# Fitting a nanobody to a Chryseobacterium sorting domain

How does a binder cover a surface where oily side chains lie among positive charges and polar backbone groups? Burying the oily groups is favorable, but the others need partners to replace the water they lose. This is the problem posed by the target, a T9SS type A sorting domain-containing protein from Chryseobacterium. Every structure and effect described here is a prediction, with no binding measurement behind it.

Target: MFSIHHNPANDVILIDTPEKMKEVNIYSVSGQKAITSQETGINIQSLSSDLYFVKITTLNQAFIRLLKKRKSTFFKGAF

Starting nanobody: QVQLQESGGGLVQPGGSLRLSCAASGFTFSNYVDSWVRQAPGEGREWVSDITSRGGITYYADSVKGRFTIARDNVKNTLYLLMDSLKSDDTAVYYCARLVYYPGSDTIPSYWGQGTQVTVSS

The two are predicted to dock like this:
């Protein structure tokens, strides 16, 4: 069972997976790849507030989850 | 060719119940996730619930947990959202979506319905 914590999320997501994870890709709903990571803790502050698709890839399979990104609690270069 | 079509929205009083349906047609893929998403006037889209095609594993936003139930009838190719104990904060257009995936693919095709209005008001 694959889990994302928290969802909705402001700044960071944590991925919990029963299998060893190879990578995570986060896509906008338009299909543009926004983040690639090999870590289970992912900083998402660079993402605008919106829905995203999170693809979690292991050796044997992939899982997709919908993620709601909320407004970041830190400025990402807004000044 | 592929289509998702929601139905079952309406006006209900606080504490009431509704069942939303989402009819799926034209899909041949076996690996997907079905989702309910909602959008209130003047707000961004909010994730409500997911159900996986394999294993029927369900996920819920904290705001609806214990009140909403996602379910899928594979014989009818229909996704449901059973909504109980409705509150004014649940007022929104509800959309169903299907996300199709493959381990080696660099894309995630997504398909969306047109939405059904749910209004909770006294």
């Amino acid at each position: 069972m694959f889990s994302i914590h928290h969802n909705p999320a402001n700044d960071v997501i944590l991925i919990d997976t029963p299998e060893k994870m190879k990578e995570v890709n986060i896509y906008s709903v338009s299909g543009q790849k926004a983040i690639t990571s090999q870590e289970t803790g992912i900083n998402i502050q660079s993402l605008s507030s919106d829905l995203y698709f999170v693809k979690i890839t292991t050796l044997n399979q992939a899982f997709i989850r919908l993620l709601k990104k909320r407004k970041s609690t830190f400025f990402k270069g807004a000044f | 060719q592929v289509q998702l079509q929601e139905s079952g929205g309406g006006l209900v009083q606080p504490g009431g119940s509704l069942r939303l349906s989402c009819a799926a047609s034209g899909f041949t893929f076996s690996n997907y996730v079905d989702s309910w998403v909602r959008q209130a006037p003047g707000e961004g889209r909010e994730w409500v619930s997911d159900i996986t095609s394999r294993g029927g594993i369900t996920y819920y936003a904290d705001s609806v947990k214990g009140r909403f139930t996602i379910a899928r009838d594979n014989v009818k190719n229909t996704l449901y959202l059973l909504m109980d104990s409705l509150k004014s904060d649940d007022t929104a257009v509800y959309y169903c979506a299907r996300l199709v995936y493959y381990p080696g693919s660099d894309t995630i095709p997504s398909y969306w319905g047109q939405g059904t209005q749910v209004t909770v008001s006294s």

Numbering runs sequentially along each chain rather than by an antibody scheme. All mutations are in the binder, and each variant is compared with the current lead, initially the starting nanobody.

## The binder's loops and the target's strands

What does Y59D/Y102Q/S110Y do? In CDR2, Tyr59 hydrogen-bonds to the backbone of target Phe2 and rests against Phe2 and Arg65. In CDR3, Tyr102's backbone bonds to target Lys55, and Ser110 touches target Phe53.

Prediction: The effect is strongly negative, and no reliable pose emerges. Losing Tyr59's ring may contribute, but the three mutations cannot be separated.

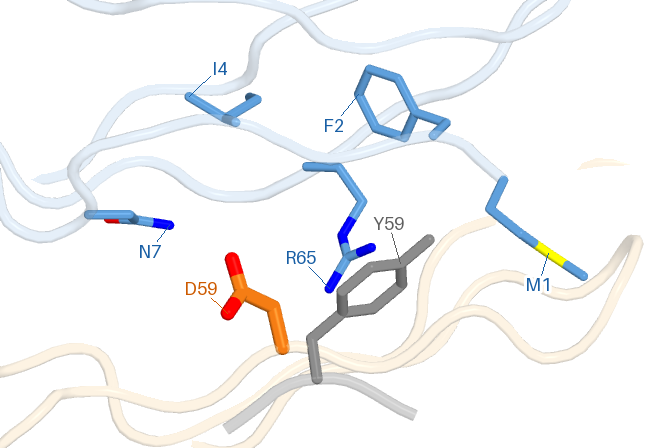
Y59D near target Phe2 and Arg65, with the old side chain gray, the new one orange and target residues blue. Here and below, any dashes link polar atoms that lie close in one sampled model; only those that persist from model to model count as bonds in the text.

How does L99K/D106Y fare in CDR3? Leu99 lies against target Phe53, Ile64 and Leu66, while Asp106 forms a salt bridge with target Lys33.

Prediction: It is very damaging, leaving the binder's placement uncertain. A charge among hydrophobic groups and a missing salt bridge are both plausible causes.

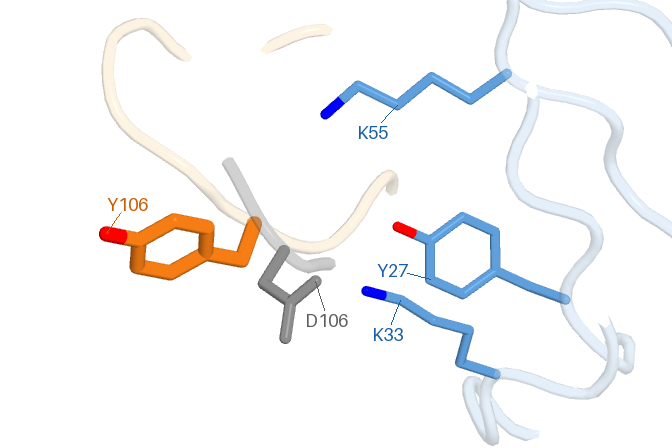
D106Y, overlaid on the earlier pose, near target Tyr27, Lys33 and Lys55.

What about D50E/I108F? Binder Asp50 in CDR2 pairs with target Arg65, and Ile108 in CDR3 sits among target Tyr27, Phe53 and Ile64.

Prediction: The pair is very harmful and yields no dependable complex. Charge and hydrophobicity are conserved, so added size may be the problem.

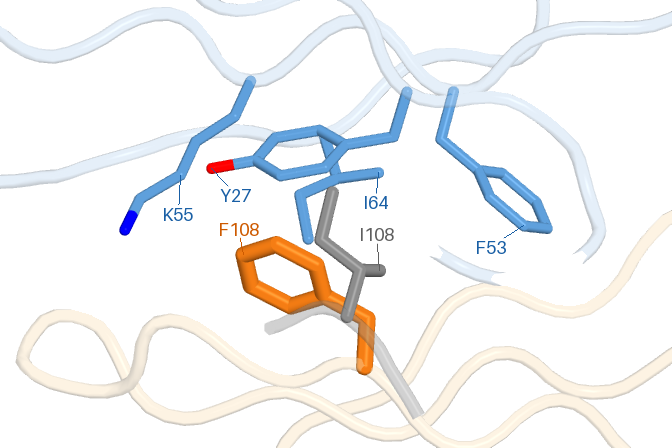
I108F among target Tyr27, Phe53 and Ile64.

What follows from L99A/G104Y in CDR3? Leu99 contacts target Phe53, Ile64 and Leu66, and Gly104 grazes target Lys55.

Prediction: The effect is positive, and this variant becomes the current lead. Ala99 keeps only Phe53, and Tyr104 finds no steady partner. Binder Ser110 gains a hydrogen bond to the backbone of target Val29, while framework Trp112 moves from Phe53 to Val29. A smaller residue 99 may let the loop settle differently, though neither mutation is tested alone.

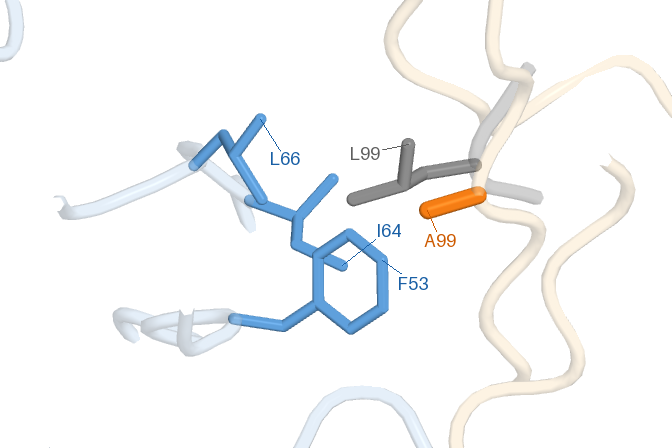
L99A beside target Phe53, Ile64 and Leu66.

## CDR2 and the target's N terminus

What happens with T52I/Y59W/D106N? Thr52 in CDR2 touches target Phe63, Tyr59 engages target Phe2 and Arg65, and Asp106 pairs with target Lys33.

Prediction: The variant is severely damaging, with no trustworthy pose. Extra bulk in CDR2 or the lost negative charge could be responsible.

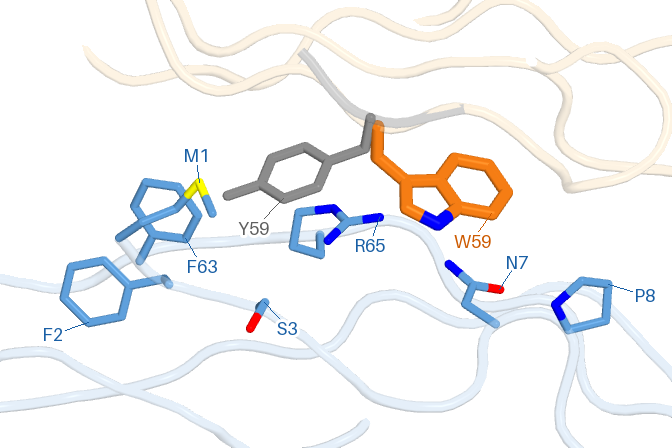
Y59W, overlaid on the earlier pose, near target Phe2 and Arg65.

How does CDR2 respond to G55N/I57Y? Gly55 has no steady partner, and Ile57 touches target Met1.

Prediction: The pair is tolerated, with essentially no change, and is not carried forward. Tyr57 reaches target Met1 and Phe63, but the added contact brings no net gain.

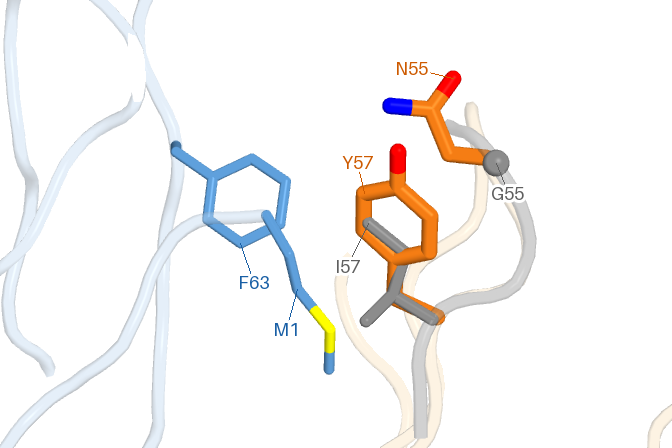
G55N/I57Y with target Met1 and Phe63.

What does S35F/D50L do? Ser35 in CDR1 brushes target Leu66, and binder Asp50 bonds to target Arg65 and the Leu66 backbone.

Prediction: It is harmful. Leu50 meets target Phe53, which Phe35 only grazes. Framework Arg45 loses its salt bridge to target Asp50, and binder Tyr59 its bond to Phe2. Hydrophobic contact apparently fails to replace these polar links.

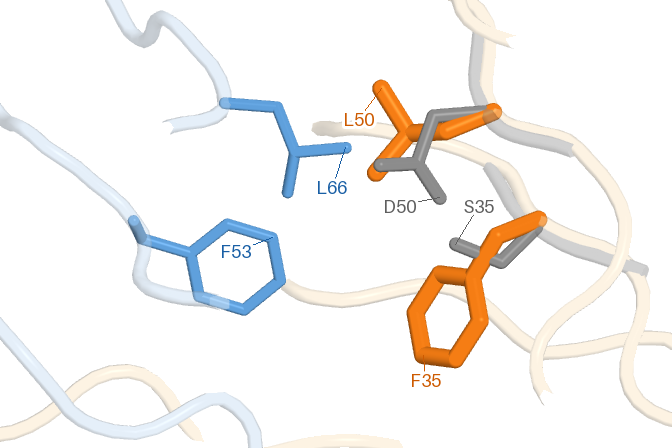
S35F/D50L near target Phe53 and Leu66, with the old binder overlaid on the new pose.

And Y32S/Y59R? Tyr32 in CDR1 makes no lasting contact, while Tyr59 bonds to target Phe2 and lies against target Arg65.

Prediction: The effect is strongly negative, and the pose is unresolved. Repulsion between the new arginine and Arg65 is one possible reason.

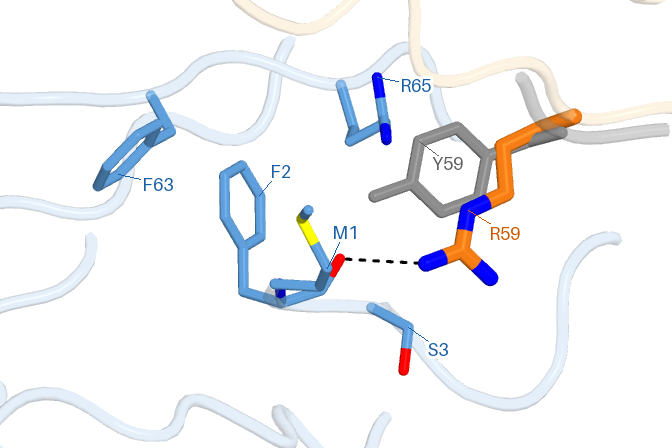
Y59R near target Phe2 and Arg65.

What comes of T52V/I57L/D106R? Thr52 touches target Phe63, Ile57 touches target Met1, and Asp106 pairs with target Lys33.

Prediction: The combination is very harmful. Val52 keeps Phe63, but Leu57 only skims Met1, and Arg106 sits loosely by target Tyr27, Gly31 and Lys33. Reversing the charge beside a lysine is a likely cost.

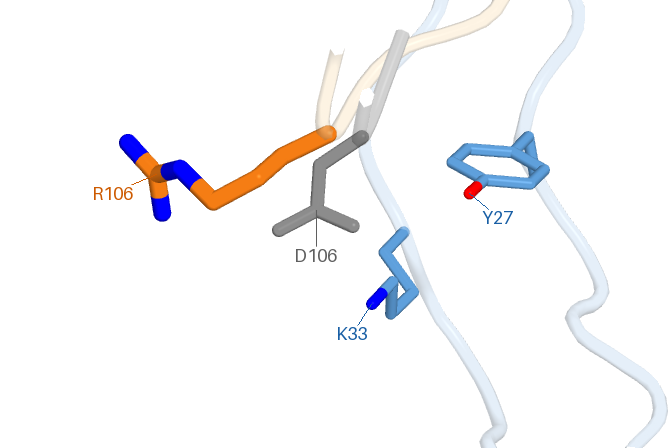
D106R beside target Tyr27 and Lys33.

How does I57Y/V100Y fare? Ile57 rests on target Met1, and Val100 in CDR3 has no consistent contact.

Prediction: It is advantageous and becomes the current lead. Tyr57 still meets Met1, and Tyr100 just reaches target Ile64. The earlier neutral variant containing I57Y hints that Tyr100 matters, but the contacts do not explain the gain.

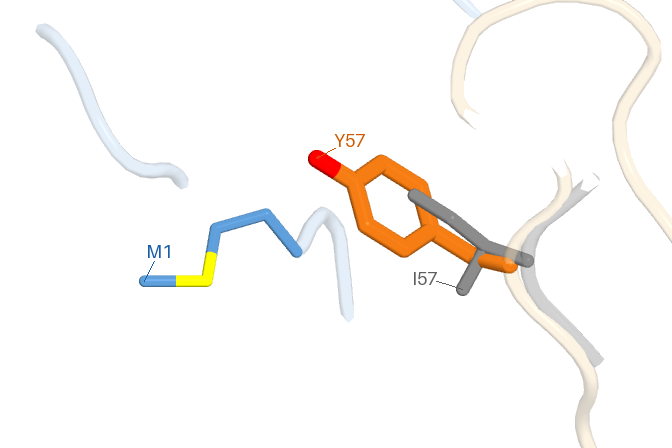
I57Y beside target Met1.

## CDR3 and the surface around target Phe53

What does Y57I/S110P do? Tyr57 touches target Met1, while Ser110 bonds to the backbone of target Val29 and contacts target Phe53.

Prediction: The pair is highly damaging. Ile57 keeps Met1, and Pro110 touches Val29 and Phe53 but cannot donate a hydrogen bond. Binder Ile108 loses target Tyr27 and Phe53, suggesting that proline reshapes the loop.

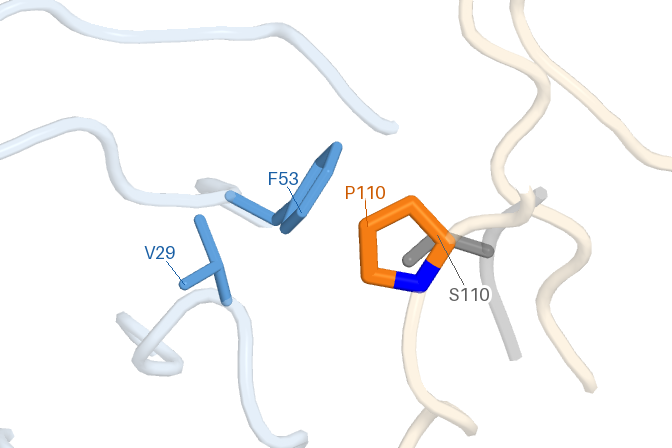
S110P with target Val29 and Phe53.

What about Y59G/S105K/D106G? Tyr59 engages target Phe2 and Arg65, Ser105 in CDR3 grazes target Lys55, and Asp106 bonds to target Tyr27 and Lys33.

Prediction: A large negative effect follows. The glycines make only faint contacts, and Lys105 has no steady partner. New contacts elsewhere in CDR2 seem unable to offset the missing ring and carboxylate.

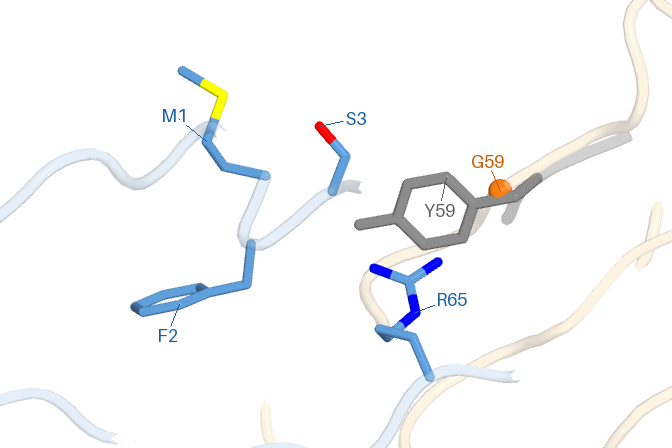
Y59G near target Phe2 and Arg65.

What happens with S35R/Y57F? Ser35 lightly touches target Leu66, and Tyr57 lies on target Met1.

Prediction: This is very harmful. Arg35 reaches target Val29 and Phe53, Phe57 meets target Arg65, and the pose shifts. Framework Val37 and Arg45 lose target Leu51, and Arg45's salt bridge breaks. The long arginine may push the binder out of place.

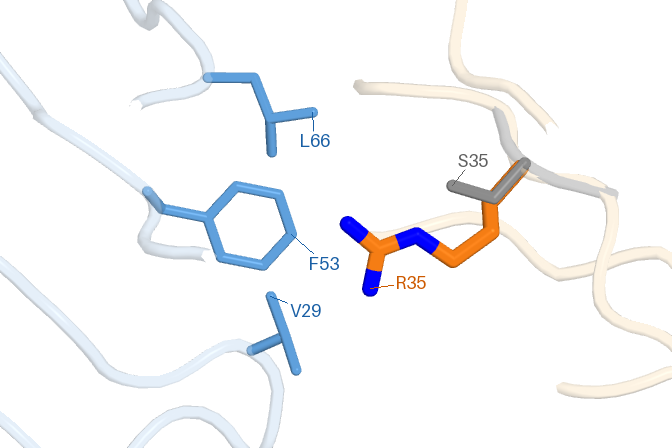
S35R near target Val29, Phe53 and Leu66, with the old binder overlaid on the new pose.

How does Y57I/A99Y compare? Tyr57 contacts target Met1, and Ala99 contacts target Phe53.

Prediction: The effect is strongly negative. Ile57 retains Met1, while Tyr99 spreads across target Phe53, Ile64, Arg65 and Leu66 and bonds to the Leu66 backbone. Binder Asp50 loses its own bond there, and binder Ser110 and Trp112 lose their links to Val29. The ring appears to gain contacts at its neighbors' expense.

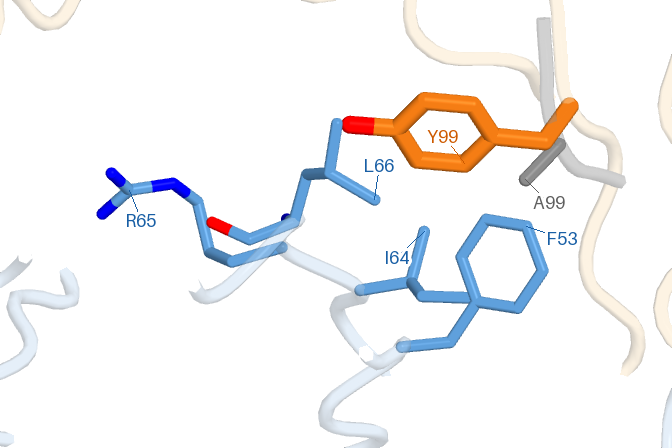
A99Y among target Phe53, Ile64, Arg65 and Leu66.

## Along the target strand carrying Ile64

What follows from D50F/R54F/Y102Q? Binder Asp50 bonds to target Arg65 and Leu66, Arg54 in CDR2 hydrogen-bonds to target Gln61, and Tyr102 brushes target Lys55.

Prediction: The variant is severely damaging and cannot be placed reliably. Phenylalanine side chains cannot make those polar bonds, which may explain it.

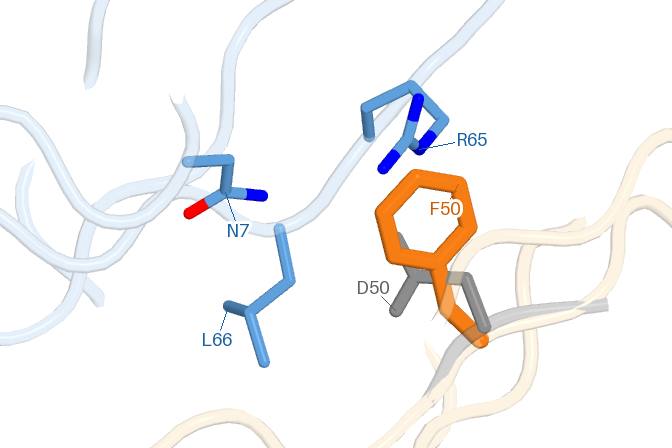
D50F, overlaid on the earlier pose, near target Asn7, Arg65 and Leu66.

What does V33T/G55N/Y102D do? Val33 in CDR1 rests on target Ile64, Gly55 has no steady partner, and Tyr102 grazes target Lys55.

Prediction: It is helpful and becomes the current lead. Thr33 still touches Ile64 and adds a hydrogen bond to its backbone, while binder Asn31 bonds to the backbone of target Ala62. Asn55 skims target Gln61 and Phe63, and Asp102 makes no lasting contact. Threonine plausibly helps by adding a hydroxyl within valine's shape, though its contribution is not isolated.

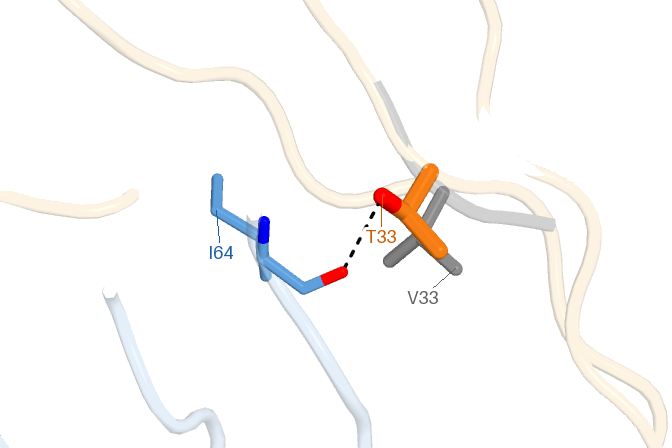
V33T beside target Ile64.

## The whole interface

The best design carries V33T/G55N/I57Y/L99A/V100Y/Y102D/G104Y. Relative to the start, the predicted effect is strongly positive, and the interface is modelled with confidence.

Final nanobody: QVQLQESGGGLVQPGGSLRLSCAASGFTFSNYTDSWVRQAPGEGREWVSDITSRNGYTYYADSVKGRFTIARDNVKNTLYLLMDSLKSDDTAVYYCARAYYDPYSDTIPSYWGQGTQVTVSS

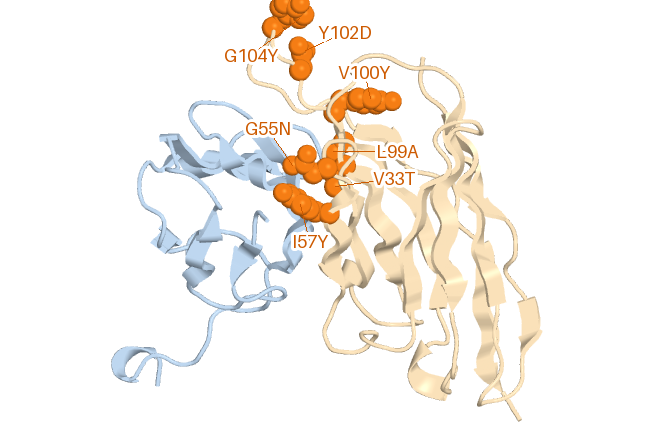
The final complex, with the target pale blue, the binder pale orange and mutated side chains as orange spheres.

The predictions favor aspartates at binder positions 50 and 106, facing target Arg65 and Lys33, and tyrosine at 59 against the target's N terminus. On the hydrophobic surface around target Phe53 and Ile64, they favor a small residue at 99, isoleucine at 108, serine at 110 and a threonine at 33 that can reach the backbone. Framework Val37, Arg45 and Trp47 extend the interface over target Asp50, Leu51 and Leu66.

They disfavor bulk at 35 or 99, proline at 110, loss of either aspartate, and positive charges at 59 or 106. Because every variant combines mutations, these preferences remain inferences about individual positions.